User: Which surface does this antibody Fv cover on its target, a Bradyrhizobium translation initiation factor IF-2 N-terminal domain-containing protein?

Target: MTDSSAELARLMKVSEAIVAELERQGVADAVADLGFDPMRMAKAVIRAADGDVVPFPGATRPGPTSSG

Starting Fv: VH: QITLKESGPTLVKPTQTLTLTCTVSGFSLTKAFVHWIRQPPGKALEWLGVIYRKGSTKYNAAFMSRLTITKDNSKNQVVLTMNNMDPVDTATYYCARFVMLLGAYDYWGQGTLVTVSS VL: DIQMTQSPSSLSASVGDRVTITCKASQDIDGSLAWYQQKPGKAPKLLIYDTSIRHTGVPDRFSGSGYGTDFTFTISSLQPEDIATYFCQQSYGGIITFGQGTKLEIK

Co-folded model of the target and the binder:
């Protein structure tokens, strides 16, 4: 397994937030119709937030408070 | 708890229209995506279509000319209508709840076998 | 449409064996793949989603892996209650297709 329990938990939390915001914006049906993948979106968001190279887990050292 | 149950006729003659009702419990149809799927005897499952939270639909292209999915949120019912039935349409018909977070069906009805014969 | 080719079509194994079933997608599906267990006369039960994530309450002996077009489902130590048909499902692009299923029997 390439992910830790903490990395999976973070992935699920970000994915749930994405779905919740799409629902709040009233576009859940439209994105579901297109086959939107919250998990893939969450991975892309995490990669962007953590930098260009973000192996799961811990391959790079972000700033002192990067985990939040 | 969360349940889905299919009901309707089990025997249909060729050319007739099939109507099946999926009755749900434990969740609101205003917050769910409900799909219809069928399984011909001894064959793979075939996706038929979906009804979305606000009532729009999407159908498998192979069936879309004969297929209608509707719902009544207050009665907790999703209805499949399939016109011009043929013996090749003999299958077990399921309704199932799709969860976008999972990309998968977390709850299925028990299924109902519909036989199409003269 | 994306075709899912599952193999083998049937499999016979002993209790305690490691069992492996594969699904191959006709194109890259970005890991949008789930695995189900279906016992005779019963509705399918979700085991694995997003290639490798176990659904709530699913025993640890069930696992999934894969990348691109090639996906694998594994039972690490077969139990008597695992007799069922297993099949994969993809959801890429909002269209659902299923593998043909693998009937698993105990020797």
């Amino acid at each position: 397994m390439t992910d830790s329990s903490a990395e999976l938990a973070r992935l699920m939390k970000v994915s749930e937030a994405i779905v919740a915001e799409l629902e709040r914006q009233g576009v859940a049906d439209a994105v579901a119709d297109l086959g939107f993948d919250p998990m893939r979106m969450a991975k892309a968001v995490i990669r962007a937030a953590d930098g260009d190279v973000v192996p799961f887990p811990g391959a790079t050292r972000p700033g002192p408070t990067s985990s939040g | 708890q969360i349940t889905l149950k299919e009901s309707g006729p089990t025997l249909v003659k060729p050319t007739q229209t099939l109507t099946l009702t999926c009755t749900v419990s434990g969740f609101s149809l205003t917050k769910a995506f409900v799909h219809w799927i069928r399984q011909p005897p001894g064959k793979a499952l075939e996706w038929l279509g979906v009804i979305y939270r606000k009532g729009s639909t999407k159908y498998n292209a192979a069936f879309m000319s004969r297929l209608t999915i509707t719902k009544d949120n207050s009665k907790n019912q999703v209805v499949l209508t399939m016109n011009n039935m043929d013996p090749v349409d003999t299958a077990t018909y399921y309704c199932a709840r799709f969860v976008m977070l999972l990309g998968a069906y977390d709850y299925w009805g028990q299924g109902t076998l519909v036989t199409v014969s003269s | 449409d994306i075709q899912m080719t599952q193999s083998p079509s049937s499999l016979s194994a002993s209790v305690g064996d490691r069992v492996t079933i594969t699904c191959k997608a006709s194109q890259d599906i970005d890991g949008s793949l789930a695995w189900y267990q279906q016992k005779p006369g019963k509705a399918p039960k979700l085991l694995i989603y997003d290639t490798s994530i176990r659904h709530t309450g699913v025993p640890d002996r069930f696992s999934g892996s894969g990348y691109g077009t090639d996906f694998t489902f594994t039972i690490s130590s077969l139990q008597p209650e695992d007799i069922a048909t297993y099949f994969c499902q993809q959801s890429y692009g909002g269209i659902i297709t299923f593998g043909q299923g693998t009937k698993l029997e105990i020797k």

Advisor: It covers helices and their connecting loops, where hydrophobic side chains lie among charged ones. All structures and outcomes here are computed, so they are plausible but unmeasured. Binder residues are marked HC (heavy chain) or LC (light chain), and unmarked residues are the target's. Numbering is sequential along each chain. Each mutant is built on and compared with the incumbent, the best design so far.

User: Were the binder to carry LC G94N, how would it fare?

Advisor: Likely far worse than the start, which remains the incumbent. This CDR-L3 glycine grazes the target from A32 to G35, and the mutant cannot be placed reliably. There may be little room for a side chain.

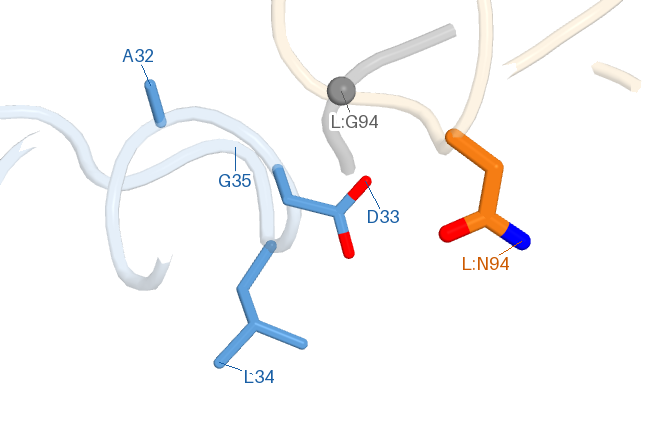
LC G94N laid onto the earlier pose near target A32 to G35, with the old side chain gray, the new orange and target residues blue. These views use one predicted model apiece and draw its polar contacts as dashes; a bond that most other predictions lack is treated as absent in the text.

User: Does HC L101V leave predicted binding intact?

Advisor: Yes, and it is expected to improve it, so this becomes the incumbent. In CDR-H3, valine keeps leucine's packing against S15 and E16 and adds P38, though some contacts elsewhere disappear. The shorter side chain may fit the helices more snugly.

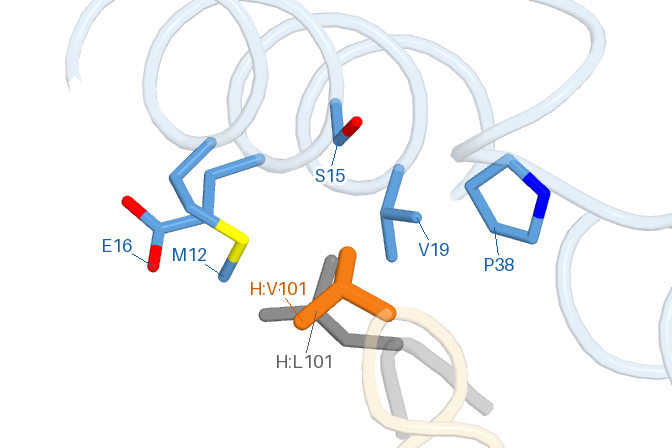
HC L101V with target M12, S15, E16, V19 and P38.

User: How would you describe the impact of HC V101L with LC G31Y?

Advisor: Strongly negative, most likely. The valine lies against S15, E16 and P38, while the CDR-L1 glycine has no lasting contact; the mutant finds no dependable pose. Since the start docks with that leucine, suspicion falls on the bulky tyrosine, though it is not tested alone.

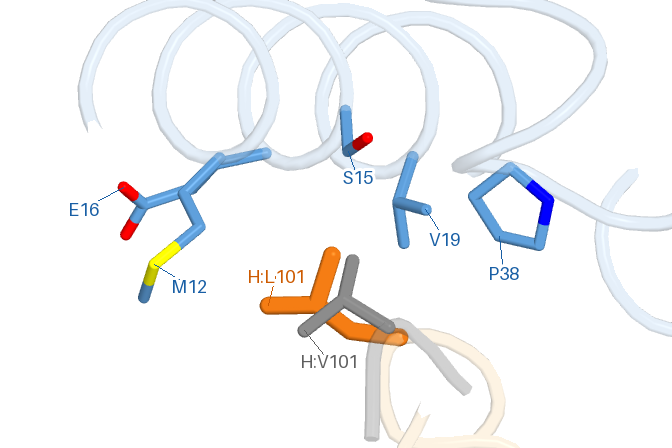
HC V101L with target M12, S15, E16, V19 and P38.

User: So if I introduce LC D30S, does predicted binding go down?

Advisor: No, it is expected to hold steady, and the incumbent stays. The CDR-L1 aspartate forms a salt bridge with R40, which serine only brushes. Either that bridge matters little, or gains elsewhere, including a bridge from HC K58 to D33, compensate.

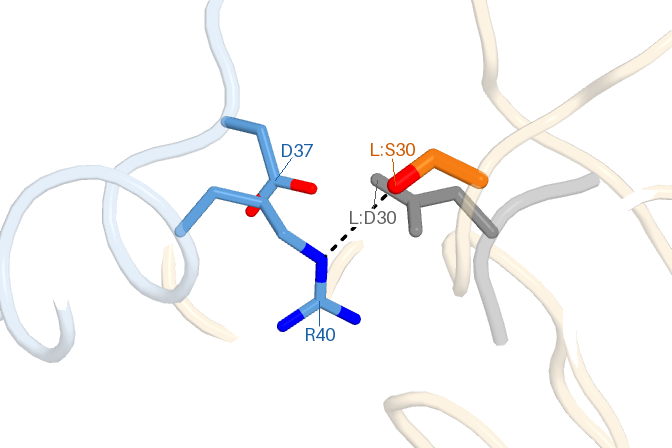
LC D30S with target D37 and R40.

User: How would HC F33Y fare against the incumbent?

Advisor: Likely better, and it is carried forward. The CDR-H1 phenylalanine rests on D29 and A32. Tyrosine keeps the A32 contact and hydrogen-bonds to D29, so its hydroxyl plausibly suits that carboxylate. The gain comes despite LC D30 losing its bridge to R40.

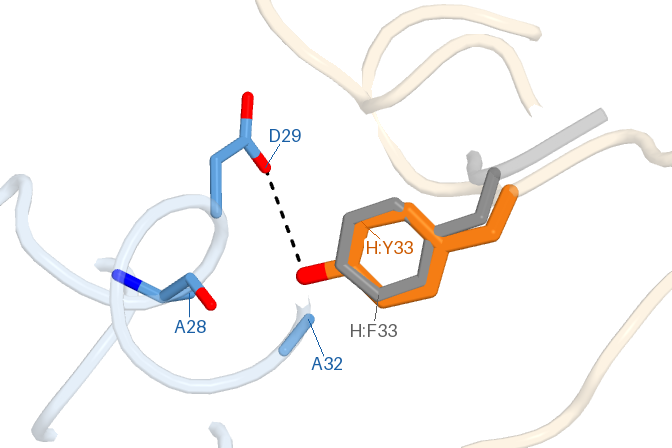
HC F33Y with target A28, D29 and A32.

User: Is modelled binding preserved with HC G103L?

Advisor: Yes, it is predicted to improve, giving a new incumbent. The CDR-H3 glycine has no stable contact, whereas leucine lies against D37, perhaps filling empty space. HC M100 also gains F36, and LC D50 forms a salt bridge with R40.

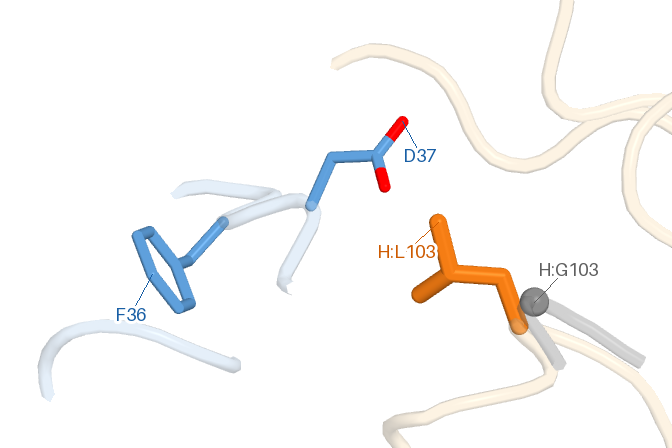
HC G103L with target F36 and D37.

User: What is the impact of LC G93Q?

Advisor: Negligible, most likely, so it is not kept. Glycine and glutamine both skim D33, L34 and G35, suggesting that this CDR-L3 side chain finds little to grip.

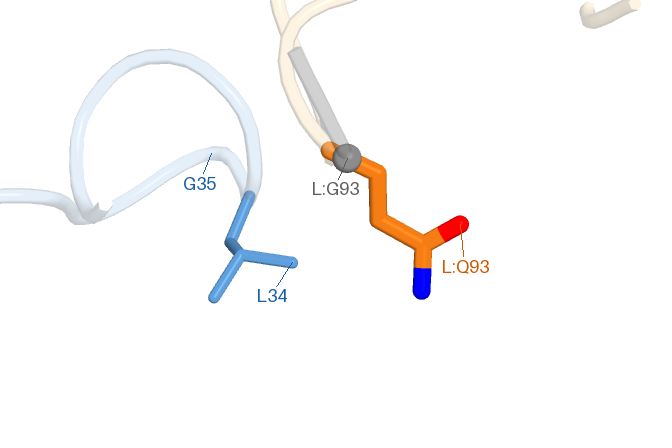
LC G93Q with target L34 and G35.

User: If I introduce HC K54T and LC I53Y, does predicted binding go down?

Advisor: Yes, it is expected to drop. In CDR-H2, threonine gives up lysine's hydrogen bond to the G26 backbone for more contact with D29. In CDR-L2, tyrosine extends isoleucine's L8 contact to L11 and M39, while LC D50 loses its R40 bridge. The lost polar contacts may outweigh the added packing, but neither substitution can be blamed alone.

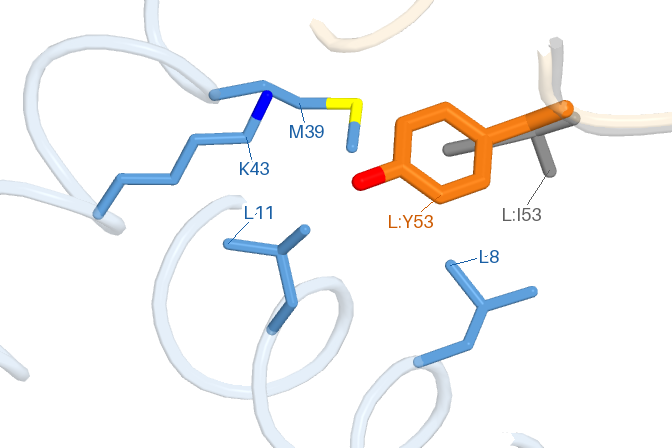
LC I53Y with target L8, L11, M39 and K43.

User: Were the binder to carry LC S32F and LC G94D, how would it do?

Advisor: Likely far worse. The CDR-L1 serine lightly meets D37 and R40, and the glycine borders A32 to G35; with both replaced, no reliable pose emerges. Crowding is possible at either site, as is repulsion between the new aspartate and D33.

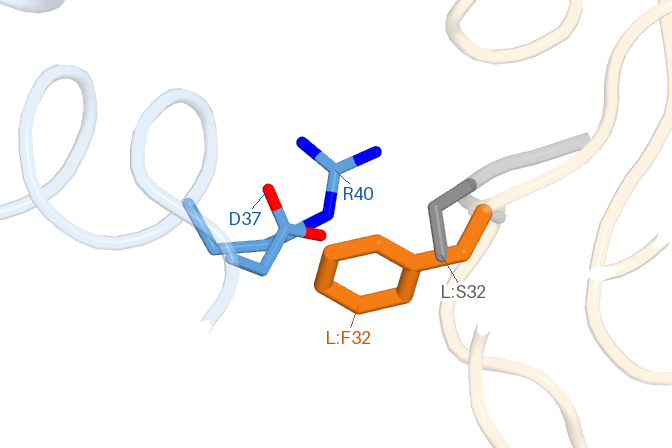
LC S32F laid onto the earlier pose, with target D37 and R40.

User: Does HC L102Y leave computed binding intact?

Advisor: Yes, it is predicted to be essentially untouched, and leucine stays. Tyrosine turns a glancing CDR-H3 contact with M12 into firmer packing, with no evident benefit.

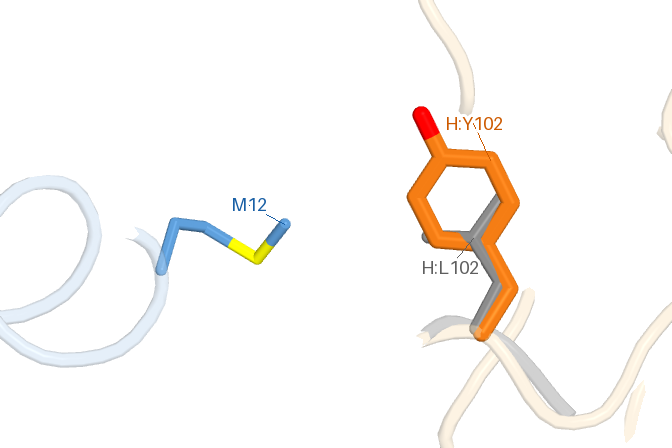
HC L102Y with target M12.

User: How would you describe the effect of HC R53H?

Advisor: Most likely negligible, so the incumbent stands. Histidine replaces the CDR-H2 arginine's salt bridge to E23 with a hydrogen bond and keeps the backbone bond to D29. A full positive charge seems dispensable here.

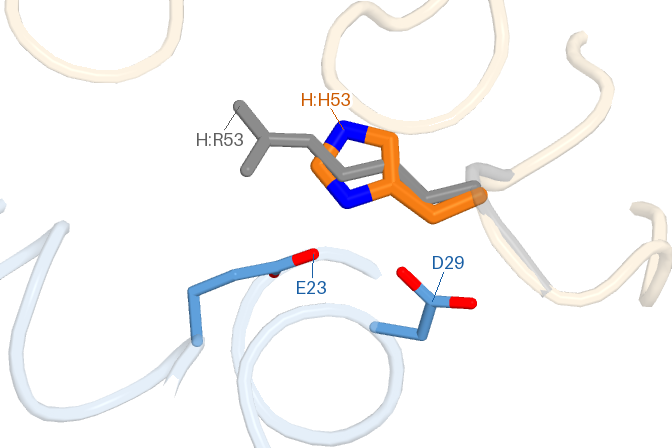
HC R53H with target E23 and D29.

User: With HC R53K and LC G94L, does modelled binding fall?

Advisor: Yes, it is predicted to fall sharply. Lysine keeps the E23 bridge and the backbone bond to D29, though it stops packing against E23. Leucine brushes only D33 and L34 of the glycine's neighbours, and polar contacts to G26 and R40 vanish elsewhere. Given LC G94N, replacing the glycine is the likelier cause.

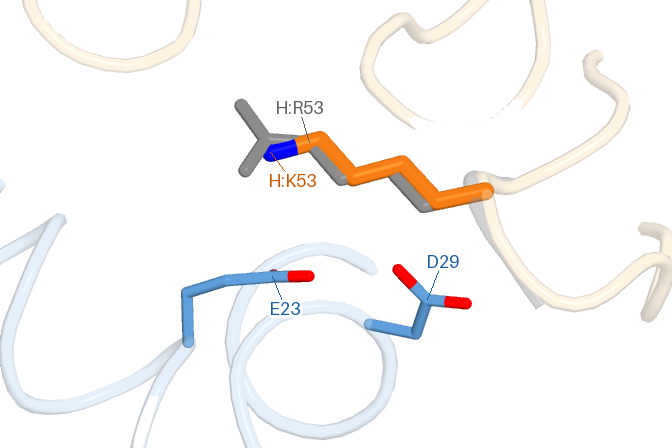
HC R53K with target E23 and D29.

User: How would HC G55S compare with the incumbent?

Advisor: Likely on par, and it is not adopted. Either residue at this CDR-H2 position only just reaches D29. HC K54 loses its bond to the G26 backbone at no apparent cost.

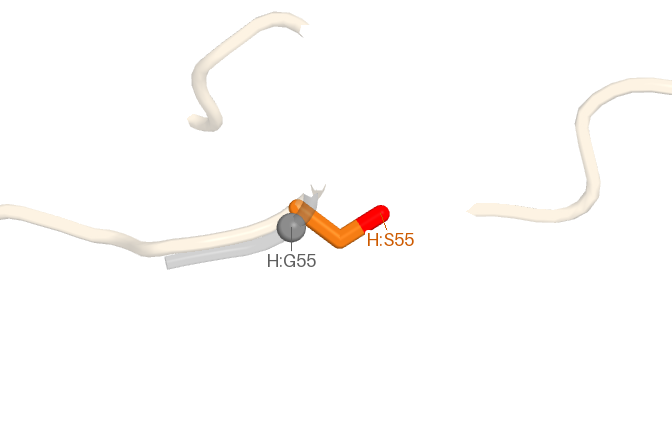
HC G55S, with no target residue near enough to draw.

User: Do HC S56G and LC D30G leave predicted binding intact?

Advisor: Yes, essentially no change is expected, and neither is kept. The CDR-H2 serine's faint contact with D29 goes, as does the aspartate's backbone hydrogen bond to R40. Neither glycine engages the target, so both positions look peripheral.

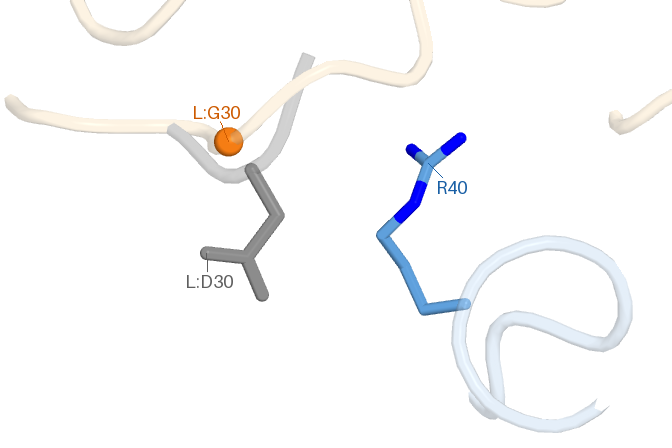
LC D30G with target R40.

User: What impact do HC V101Y and LC G93H have?

Advisor: A strongly negative one, most likely. Valine now sits against M12, S15, E16 and V19, and tyrosine loses V19. Histidine, like glycine, skims D33 to G35. Since LC G93Q is tolerated, an oversized tyrosine is the more plausible culprit, though the pair leaves that unresolved.

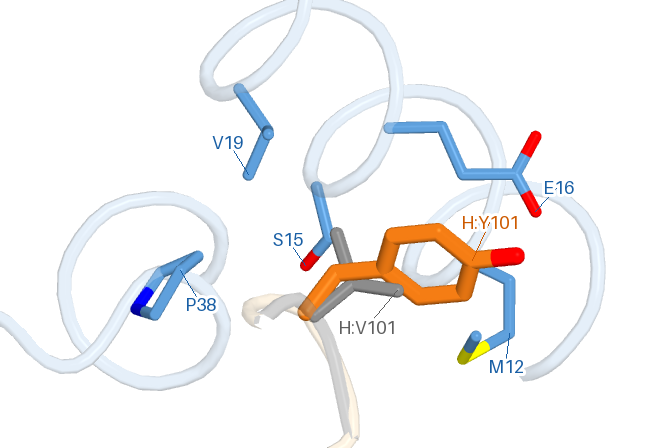
HC V101Y, the old binder laid onto the new pose, with target M12, S15, E16, V19 and P38.

User: So if I introduce LC G94R, does predicted binding go down?

Advisor: Yes, it drops in the prediction. Arginine makes no lasting contact where glycine grazes A32 to G35, and LC D30 loses its backbone bond to R40. Even a charge complementary to D33 fails, hinting that small size or glycine's backbone freedom matters.

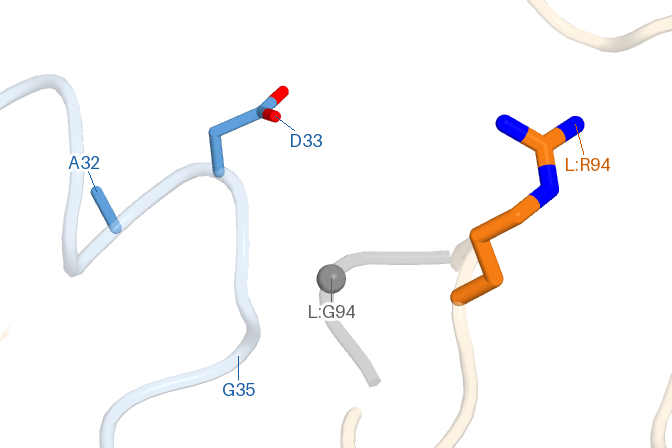
LC G94R with target A32, D33 and G35.

User: How would a mutant with HC K54H and HC L102W fare?

Advisor: Likely level with the incumbent, which stays. Histidine trades lysine's G26 hydrogen bond for one to E23 and leans on D29. Tryptophan brushes M39 as well as M12, while HC V101 loses M12. These exchanges may simply balance.

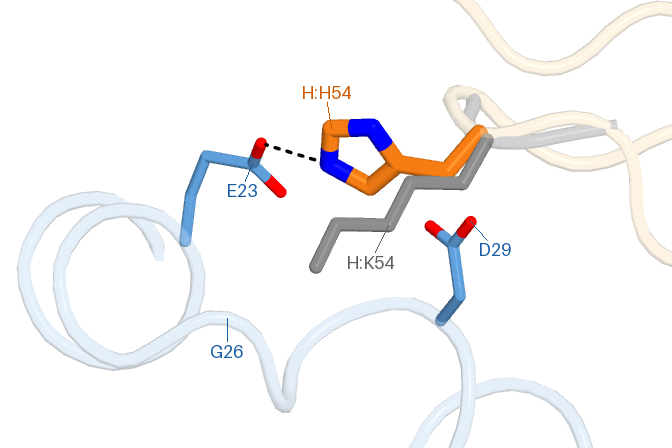
HC K54H with target E23, G26 and D29.

User: Do HC R53S and HC M100F leave modelled binding intact?

Advisor: Yes, and they are predicted to improve it, so both are kept. Serine gives up the E23 bridge but retains the backbone bond to D29. In CDR-H3, phenylalanine keeps methionine's contacts with V19, A32, F36 and P38 and adds A28 and V31. Filling this hydrophobic patch may outweigh the bridge and the hydrogen bonds lost to D33 and G26, though neither substitution is tested alone.

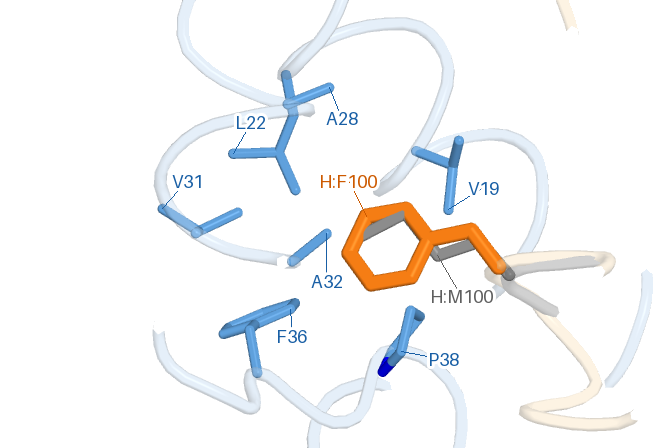
HC M100F, the old binder laid onto the new pose, with target V19, L22, A28, V31, A32, F36 and P38.

User: Which design is best overall?

Advisor: The one with HC F33Y, HC R53S, HC M100F, HC L101V and HC G103L. It is predicted to be far better than the start, with a confidently modelled interface.

Its sequence: VH: QITLKESGPTLVKPTQTLTLTCTVSGFSLTKAYVHWIRQPPGKALEWLGVIYSKGSTKYNAAFMSRLTITKDNSKNQVVLTMNNMDPVDTATYYCARFVFVLLAYDYWGQGTLVTVSS VL: DIQMTQSPSSLSASVGDRVTITCKASQDIDGSLAWYQQKPGKAPKLLIYDTSIRHTGVPDRFSGSGYGTDFTFTISSLQPEDIATYFCQQSYGGIITFGQGTKLEIK

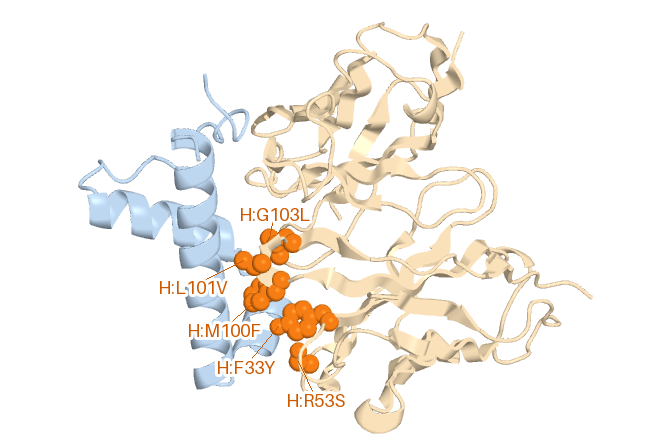
The final complex, target pale blue and binder pale orange, with side chains that differ from the start as orange spheres.

User: What does this target want from a binder?

Advisor: The predictions favor a hydrophobic CDR-H3: a compact valine at HC 101 against the helix from M12 to V19, leucine at HC 103 over D37 and P38, and probably an aromatic ring at HC 100 in the patch around V31 and F36. Around D29 they favor hydrogen bonds, from HC Y33 and the backbone of HC 53 and HC 54, with HC Y52 packed alongside. LC Y49, LC D50 and LC I53 complete the modelled interface at L8, M12, M39 and K43.

Salt bridges from HC 53 and LC 30 appear optional, and larger rings at HC 102 bring no evident gain. The predictions argue for keeping glycine at LC 94 and, less certainly because the substitutions come in pairs, for avoiding bulky aromatics at HC 101, LC 31 and LC 32.